Side-chain edits in a minibinder against a PSP1 C-terminal domain protein

The target is a PSP1 C-terminal domain-containing protein from Planctomycetaceae.

Target sequence: MIDEVREPVLSQEYLVRFGRQSETVRCFGTEDAIPQRGDQVIVQTDRGERLATIMQKLPQPIFEESEANPQAILIRTASAEDMQREQELRQKADQEFGIWQERIDEWQVAVELVDLEWTHDGVRLLLYVLNDRGPECTKLALMTAAKGLGVVEVVPLSSNGIAAEKKSGGGCGSGGCGH

Starting minibinder sequence: SEAEAKLLAAKESLILVYETIMRKLKILREDDPDRRMGKEIQGFMDLIEPEVKKALKSDDRKHVLEAIEYVKRMYREARDEKGKFDAAMAAANQ

The two are predicted to dock like this:
């Protein structure tokens, strides 16, 4: 940038990691906080608030057009209360694992439940399943919606992580499975 | 035969669970600059591998299904230990 002082970059970008599947995404920073590598932060994502770790600051290409918009926005550094709340949500999810396993079996849905977690805001429950068969994920999402079990999103996994989104059917109910 | 097909399907499921869980454990292990928690995560991985190899050689479908549940349980235990460690480190830094 020949005139770099004239238009400062609006926000520093970061690589952040969050959740029980170690999702790693680009994150817009804020002018109010300059977290360091290893800091824990609260970020806003499409699925809600997440407790994330700053993996690194990303270089700012002076004339680069972003190839993809960041998927997260930094809200704040995580407080001790945030860390305690996340731990409580993780414990709640672990206590609920058996209940969800029983529901999946009772509803005769052919998925393998591996893990689940609440988003940091406590609003959305993510069910991680080892199965990329769209109909079974859709069936699970429909059953959870029919039973009024809140905002539940079924997230299919593969051996390489979160499975690619399937376009058929438009998702898996009350949060979409694999979008 | 039908029994052989069910056994093969169970082994394919075990392989998928094993590969997925080991990838997740490797990420947890590397997310530890002090190397103390990574050593414990490696311990879980070391417990899993021989049980999976044994189950994949088994002709007993029940053994294979039990191995699937074992791998999932070991992952959850490792994840819980990592979470406790991270919470303790965060509290100490505040």
């Amino acid at each position: 940038m020949i005139d770099e002082v004239r238009e400062p970059v609006l926000s520093q970008e970061y690589l952040v990691r969050f959740g029980r599947q170690s999702e790693t995404v680009r994150c817009f920073g804020t002018e109010d906080a300059i977290p360091q590598r290893g800091d824990q932060v609260i970020v806003q994502t499409d699925r809600g608030e997440r407790l994330a770790t700053i993996m690194q600051k990303l270089p700012q290409p002076i004339f680069e057009e972003s190839e993809a918009n960041p998927q997260a926005i930094l809200i704040r550094t995580a407080s001790a209360e945030d860390m305690q709340r996340e731990q409580e949500l993780r414990q709640k999810a672990d206590q609920e694992f058996g209940i969800w396993q029983e529901r999946i079996d009772e509803w005769q849905v052919a998925v393998e439940l591996v893990d689940l977690e609440w988003t940091h805001d406590g609003v959305r429950l993510l069910l991680y399943v080892l199965n990329d068969r769209g109909p079974e994920c859709t069936k699970l999402a429909l059953m959870t919606a029919a039973k009024g079990l809140g905002v539940v999103e079924v997230v299919p996994l593969s051996s390489n992580g979160i499975a690619a989104e399937k376009k058929s059917g438009g998702g898996c109910g009350s949060g979409g499975c694999g979008h | 035969s039908e029994a052989e097909a069910k056994l093969l399907a169970a082994k394919e499921s075990l392989i998928l669970v094993y590969e997925t869980i080991m990838r997740k454990l490797k990420i947890l292990r590397e997310d530890d600059p002090d190397r103390r928690m990574g050593k414990e995560i490696q311990g879980f991985m070391d417990l899993i591998e021989p049980e999976v190899k044994k189950a994949l050689k088994s002709d007993d479908r029940k053994h294979v299904l039990e191995a699937i549940e074992y791998v999932k349980r070991m992952y959850r235990e490792a994840r819980d230990e990592k979470g406790k460690f991270d919470a303790a480190m965060a509290a100490a830094n505040q």

However plausible they look, the structures and binding effects described here are computed, and none is measured.

Round 1 makes the edit Lys72→Tyr in helix 3 of the starting binder, which is the initial template. With it, the binder is predicted to grip the target worse. Lys72 lies against target Glu112, forms a salt bridge with it and donates a hydrogen bond to the backbone of target Leu113. Tyrosine has no positive charge to offer, which may explain why the variant finds no reliable binding position.

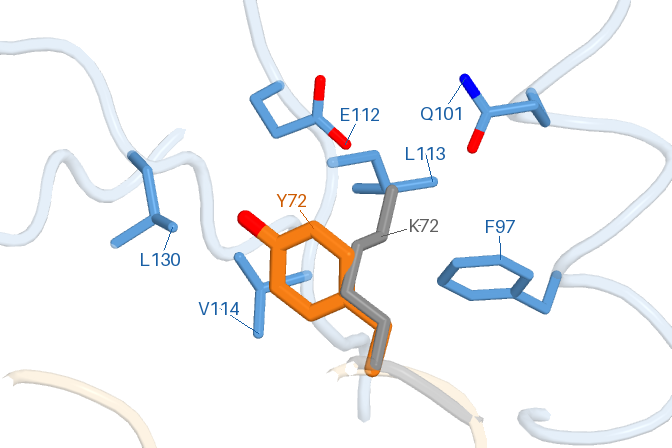
Lys72→Tyr laid onto the template's pose, with the old side chain in gray, the new one in orange and target residues, including Glu112 and Leu113, in blue. These views use one predicted model apiece and draw its polar contacts as dashes; the discussion ignores those that don't recur across predictions.

In round 2, Lys72→Arg seems to hurt predicted binding. Arginine keeps the charge that pairs with target Glu112, yet the modelled complex becomes uncertain. Charge alone is apparently insufficient: the broad guanidinium group may fit poorly where lysine's compact amine reaches both the carboxylate and the target backbone.

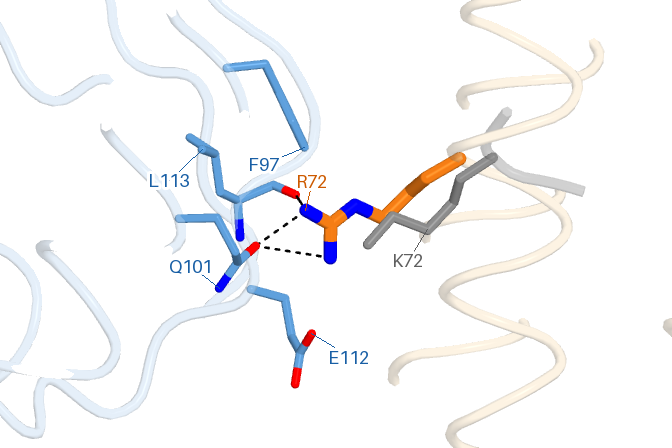
Lys72→Arg with target Phe97, Gln101, Glu112 and Leu113.

Round 3 introduces Lys72→Glu, which by the computation likely disfavors complex formation. A carboxylate replaces the amine that faced target Glu112, and no dependable arrangement of the chains emerges. Repulsion probably takes the place of the salt bridge, and a charged glutamate cannot donate the hydrogen bond to target Leu113.

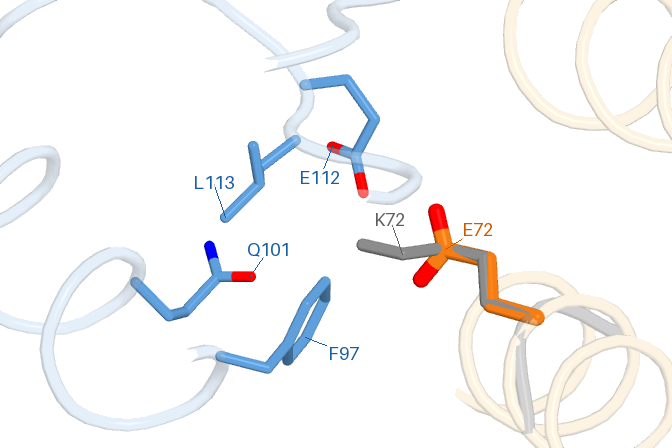
Lys72→Glu laid onto the template's pose, near target Glu112 and Leu113.

For round 4, the model suggests that Lys72→Phe leaves affinity lower than before. An aromatic ring could in principle rest against nearby target Phe97 or Val114, but the variant has no settled placement. Any such packing seems unable to replace lysine's polar contacts.

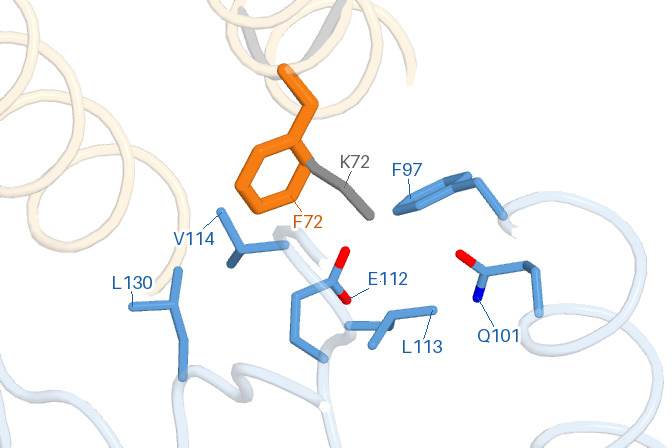
Lys72→Phe laid onto the template's pose, with target Phe97, Glu112, Leu113 and Val114.

Round 5 is Asp80→Pro, and predicted binding goes down. Binder Asp80 sits close to the like-charged target Asp94, so removing its charge might be expected to help. Proline, however, lacks the backbone amide hydrogen that a helix uses, and distortion of helix 3 may be why the complex is no longer well defined. The result therefore says little about the charge itself.

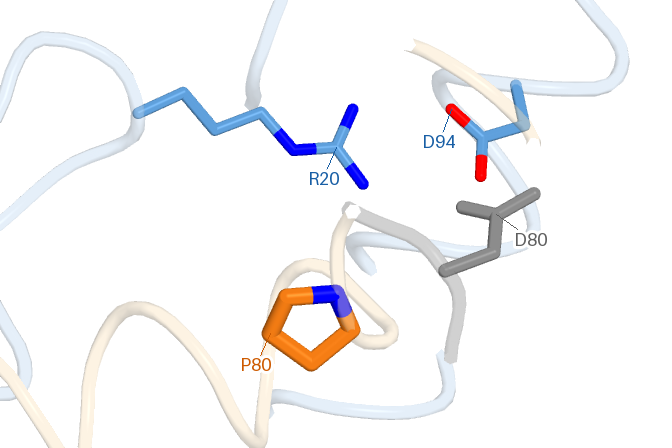
Asp80→Pro laid onto the template's pose, beside target Arg20 and Asp94.

With Tyr75→Lys in round 6, the binder's modelled grip on the target is worse. Tyr75, on helix 3, rests against target Asp115 and hydrogen-bonds both to that residue and to the backbone of target Arg20. Lysine could conceivably pair with the aspartate, but the variant cannot be placed with confidence. A flexible chain is probably a poor substitute for a ring that supplies a packing surface and holds a hydroxyl in position.

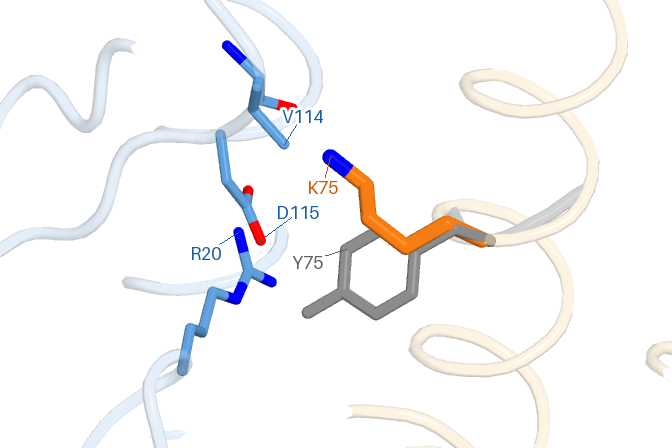
Tyr75→Lys laid onto the template's pose, with target Arg20, Val114 and Asp115.

Round 7 brings Lys72→Met, which appears to hurt computed binding. Methionine resembles lysine in being long and unbranched, but it has no amine for target Glu112 or the Leu113 backbone. The binding geometry becomes uncertain, suggesting that shape without charge is also insufficient.

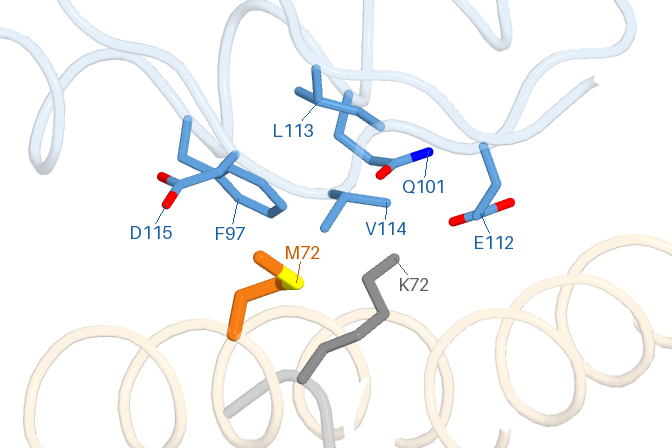
Lys72→Met among target Phe97, Glu112, Leu113 and Val114.

In round 8, Arg76→Leu is predicted to disfavor complex formation. Arg76, on helix 3, lies against target Phe97, and although leucine is a usual partner for an aromatic ring, this variant yields no trustworthy complex. Leucine may be too short to span the gap, and it lacks the flat cationic group with which arginine can engage a ring.

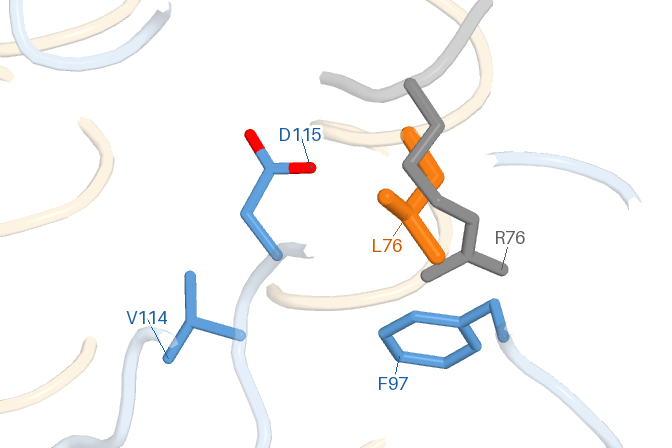
Arg76→Leu with target Phe97, Val114 and Asp115.

Round 9 tests Arg76→Ile, and the model suggests that affinity ends up lower than the template's. No reliable structure shows a replacement for the contact with target Phe97. Isoleucine shares leucine's short reach and lack of charge, so the same explanation may apply, and its β-branching is also less suited to a helix.

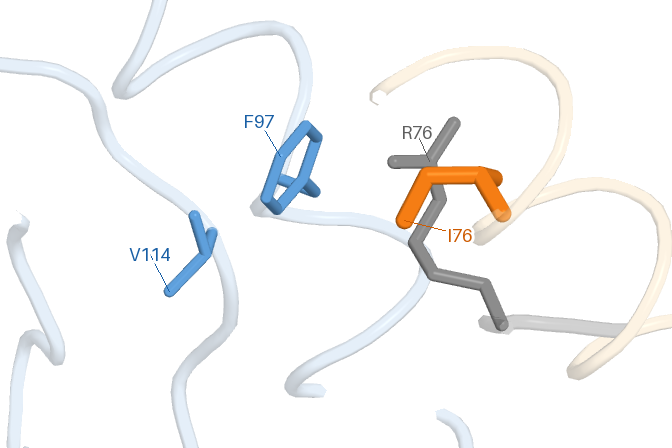
Arg76→Ile beside target Phe97 and Val114.

Round 10 is Lys72→Leu, and computed binding falls. Leucine can form neither the salt bridge to target Glu112 nor the hydrogen bond to target Leu113, and the binder's position is left unresolved. Taken together, the edits here suggest a need for both lysine's slender reach and its terminal amine. The starting design is still the template.

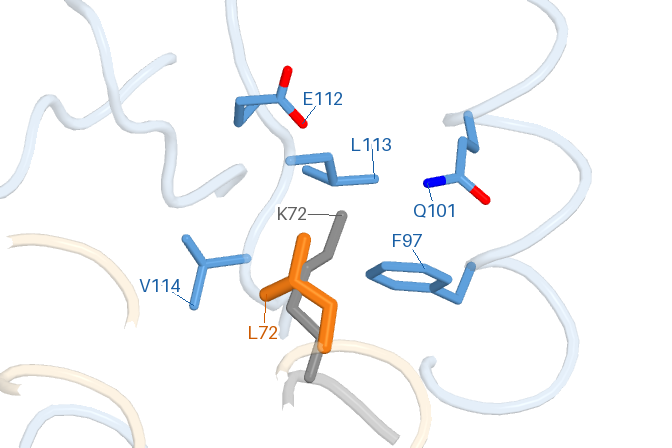
Lys72→Leu with target Phe97, Glu112 and Leu113.

With Lys24→Leu in round 11, the binder is predicted to grip the target far better. Lys24, on helix 1, hydrogen-bonds to Gln21 and the backbone of Arg20 in a target loop, whereas leucine simply nestles against Gln21. The binder shifts on the target, and its Tyr75 loses the hydrogen bond to target Asp115. A large gain despite lost hydrogen bonds suggests that they did not repay the cost of holding a charged amine against this loop, near the positive Arg20. Leu24 is carried forward in the new template.

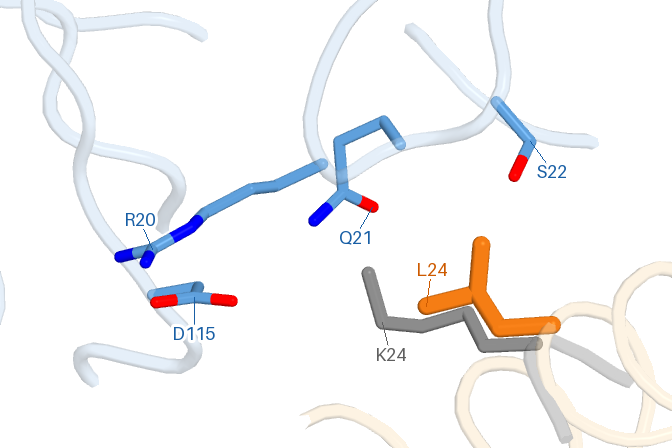
Lys24→Leu with target Arg20, Gln21, Ser22 and Asp115.

In round 12, Ile68→Gln seems not to matter for predicted binding. Ile68, on helix 3, only grazes target Glu112, while glutamine forms a hydrogen bond with it. The new bond may be worth about as much as the bonds to water that it displaces. The template keeps Ile68.

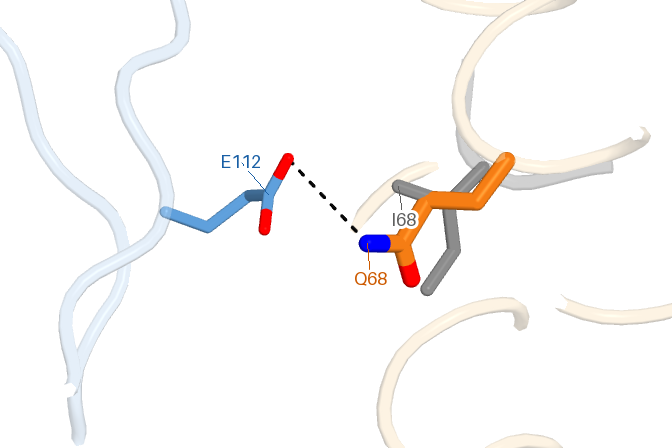
Ile68→Gln next to target Glu112.

Round 13 repeats Lys72→Glu, now alongside Leu24, and the edit is computed to strongly disfavor complex formation. In the shifted template, Lys72 still holds its salt bridge to target Glu112 and its hydrogen bond to the Leu113 backbone. Reversing the charge again leaves no credible binding position, so the gain on helix 1 does not appear to make these contacts dispensable. Lys72 stays.

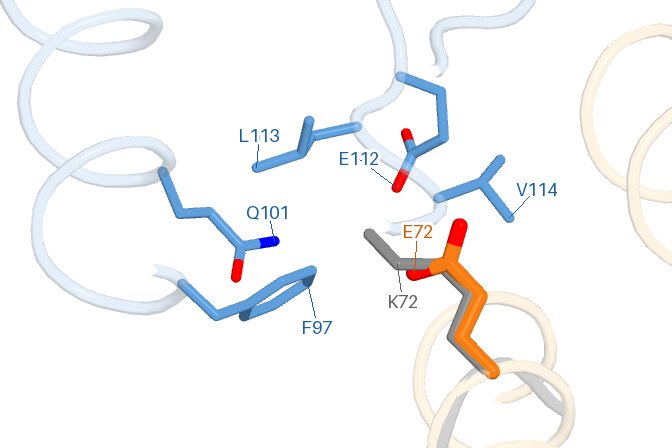
Lys72→Glu laid onto the template's pose, with target Gln101, Glu112, Leu113 and Val114.

For round 14, the model suggests that Asp34→Tyr leaves affinity higher than before. Neither side chain at this helix 2 position keeps a steady contact with the target here, although binder Tyr75 regains its hydrogen bond to target Asp115. The local contacts do not explain the gain, which may be indirect. Tyr34 joins Leu24 in the template.

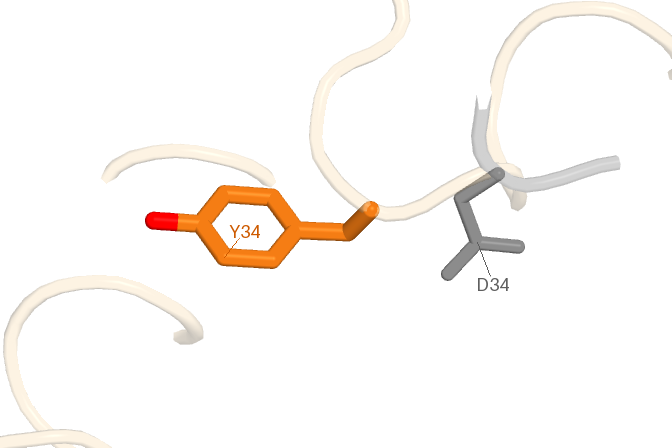
Asp34→Tyr with the old binder laid onto the new pose and no target residue close enough to be drawn.

Round 15 is Glu69→Tyr, and predicted binding drops sharply. Glu69, on helix 3, sits near the like-charged target Glu112 but also hydrogen-bonds to target Gln101. Tyrosine makes no lasting contact, and the binder moves. Its Leu16 and Ile27 come away from target Leu130 and Ser22, respectively, and its Tyr75 loses the hydrogen bond to the backbone of target Arg20. Glu69 may thus help align the wider interface, a role that would outweigh the repulsion. The edit is not kept.

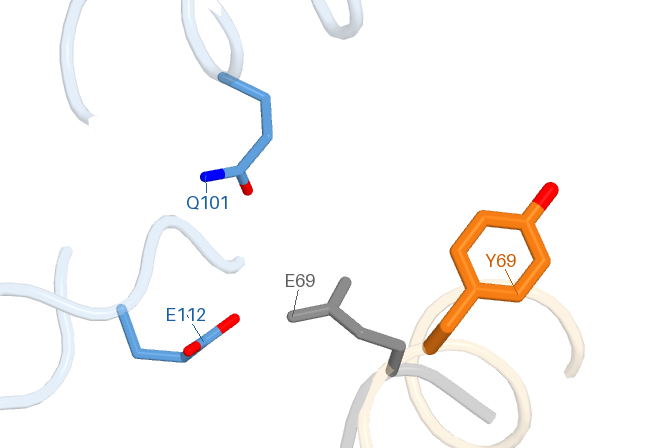
Glu69→Tyr with target Gln101 and Glu112.

With Arg79→Leu in round 16, the binder is expected to grip the target better. Arg79, on helix 3, forms salt bridges with target Asp94 and Asp115 but also presses against the like-charged target Arg20. Leucine gives up the salt bridges and keeps the packing, so relief of the repulsion plausibly outweighs their loss. The binder also repositions: its Lys72 now lies against target Leu113, its Tyr75 hydrogen-bonds to target Gln21, and its Leu16 leaves target Leu130. Binder Arg23 trades a hydrogen bond to the backbone of target Ser159 for packing against that residue, and parts from target Asn160. Leu79 enters the template.

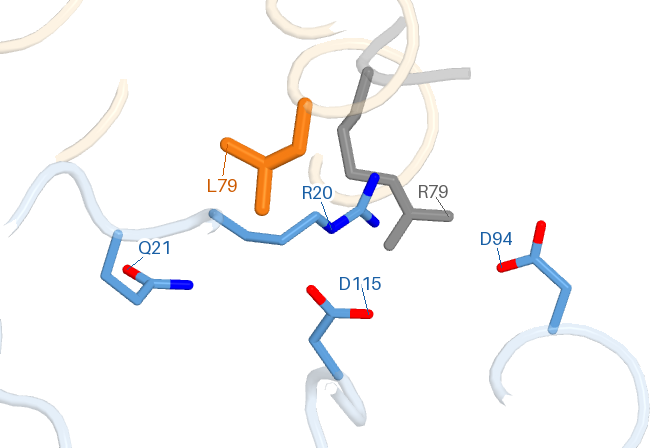
Arg79→Leu among target Arg20, Gln21, Asp94 and Asp115.

Round 17 introduces Leu79→Lys, which is predicted to disfavor complex formation by a wide margin. In place of leucine's packing against target Arg20, lysine hydrogen-bonds to that residue's backbone and to target Ser22, and lies along target Gln21. Binder Asp80 loses its salt bridge to target Arg20, though it also moves clear of target Asp94. Binder Lys82 loses a hydrogen bond to the backbone of target Gly19 and approaches the like-charged target Arg17. Since both arginine and lysine fare worse than leucine, a positive charge seems costly here even when it makes polar contacts. Leu79 is retained.

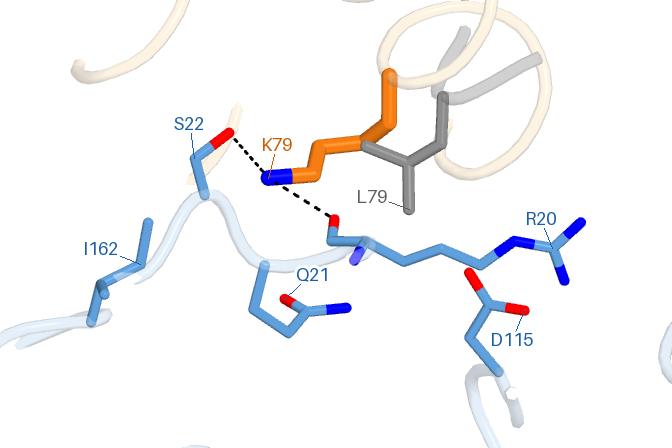
Leu79→Lys with target Arg20, Gln21, Ser22 and Asp115.

The best design in the series carries Lys24→Leu, Asp34→Tyr and Arg79→Leu. It is predicted to bind far better than the starting design, and its interface is modelled with confidence.

Its sequence: SEAEAKLLAAKESLILVYETIMRLLKILREDDPYRRMGKEIQGFMDLIEPEVKKALKSDDRKHVLEAIEYVKRMYREALDEKGKFDAAMAAANQ

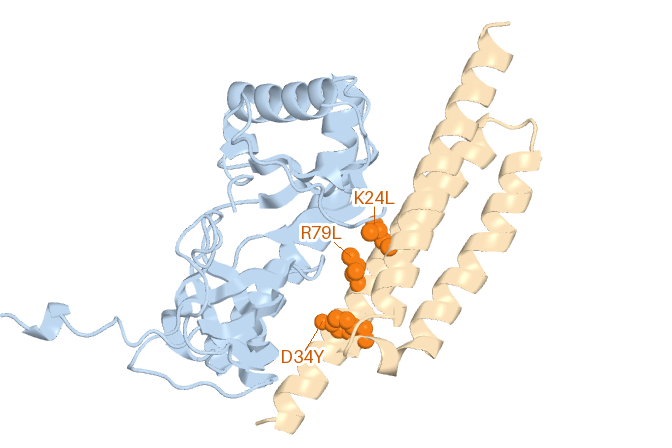
The whole final complex, with the target in pale blue, the binder in pale orange and the side chains changed by Lys24→Leu, Asp34→Tyr and Arg79→Leu as orange spheres.

In this complex, helix 3 carries much of the interface. Binder Lys72 pairs with target Glu112 and bonds to the Leu113 backbone, while binder Glu69 reaches target Gln101. Binder Tyr75 spans target Val114 and Gln21, and binder Arg76 lies across target Phe97, Val114 and Asp115 with a hydrogen bond to the Val114 backbone. Target Arg20 is met by packing from binder Leu79 and a salt bridge from binder Asp80. Farther along, binder Lys82, Asp86 and Ala90 contact target Gly19, Arg17 and Gln40, respectively, and binder Asn93 meets target Gly38 and Asp39.

On helix 1, binder Val17, Thr20 and Ile21 gather around target Leu130, and binder Arg23 rests on target Ser159, although no round tests these positions. Leu24 is no longer among the clear contacts, which fits the idea that its benefit lies in removing the lysine. On helix 2, Pro33 and Tyr34 now lie against target Arg17, and the tyrosine hydrogen-bonds to it. That contact is not steady in round 14, so it is at most a tentative explanation for the gain there.

Overall, the predictions favor a binder that meets the target strand from Glu112 to Asp115, and the neighboring helix, with specific side chains: lysine at position 72, tyrosine at 75, arginine at 76 and glutamate at 69. Near the target loop from Arg20 to Ser22, they favor uncharged leucine at binder positions 24 and 79. They also prefer tyrosine to aspartate at 34, while position 68 accepts isoleucine or glutamine. They argue against replacing Lys72, even with arginine, against shortening Arg76 to a branched hydrophobic residue, against proline at 80, and against positive charge at 24 or 79, even where it brings extra hydrogen bonds or salt bridges.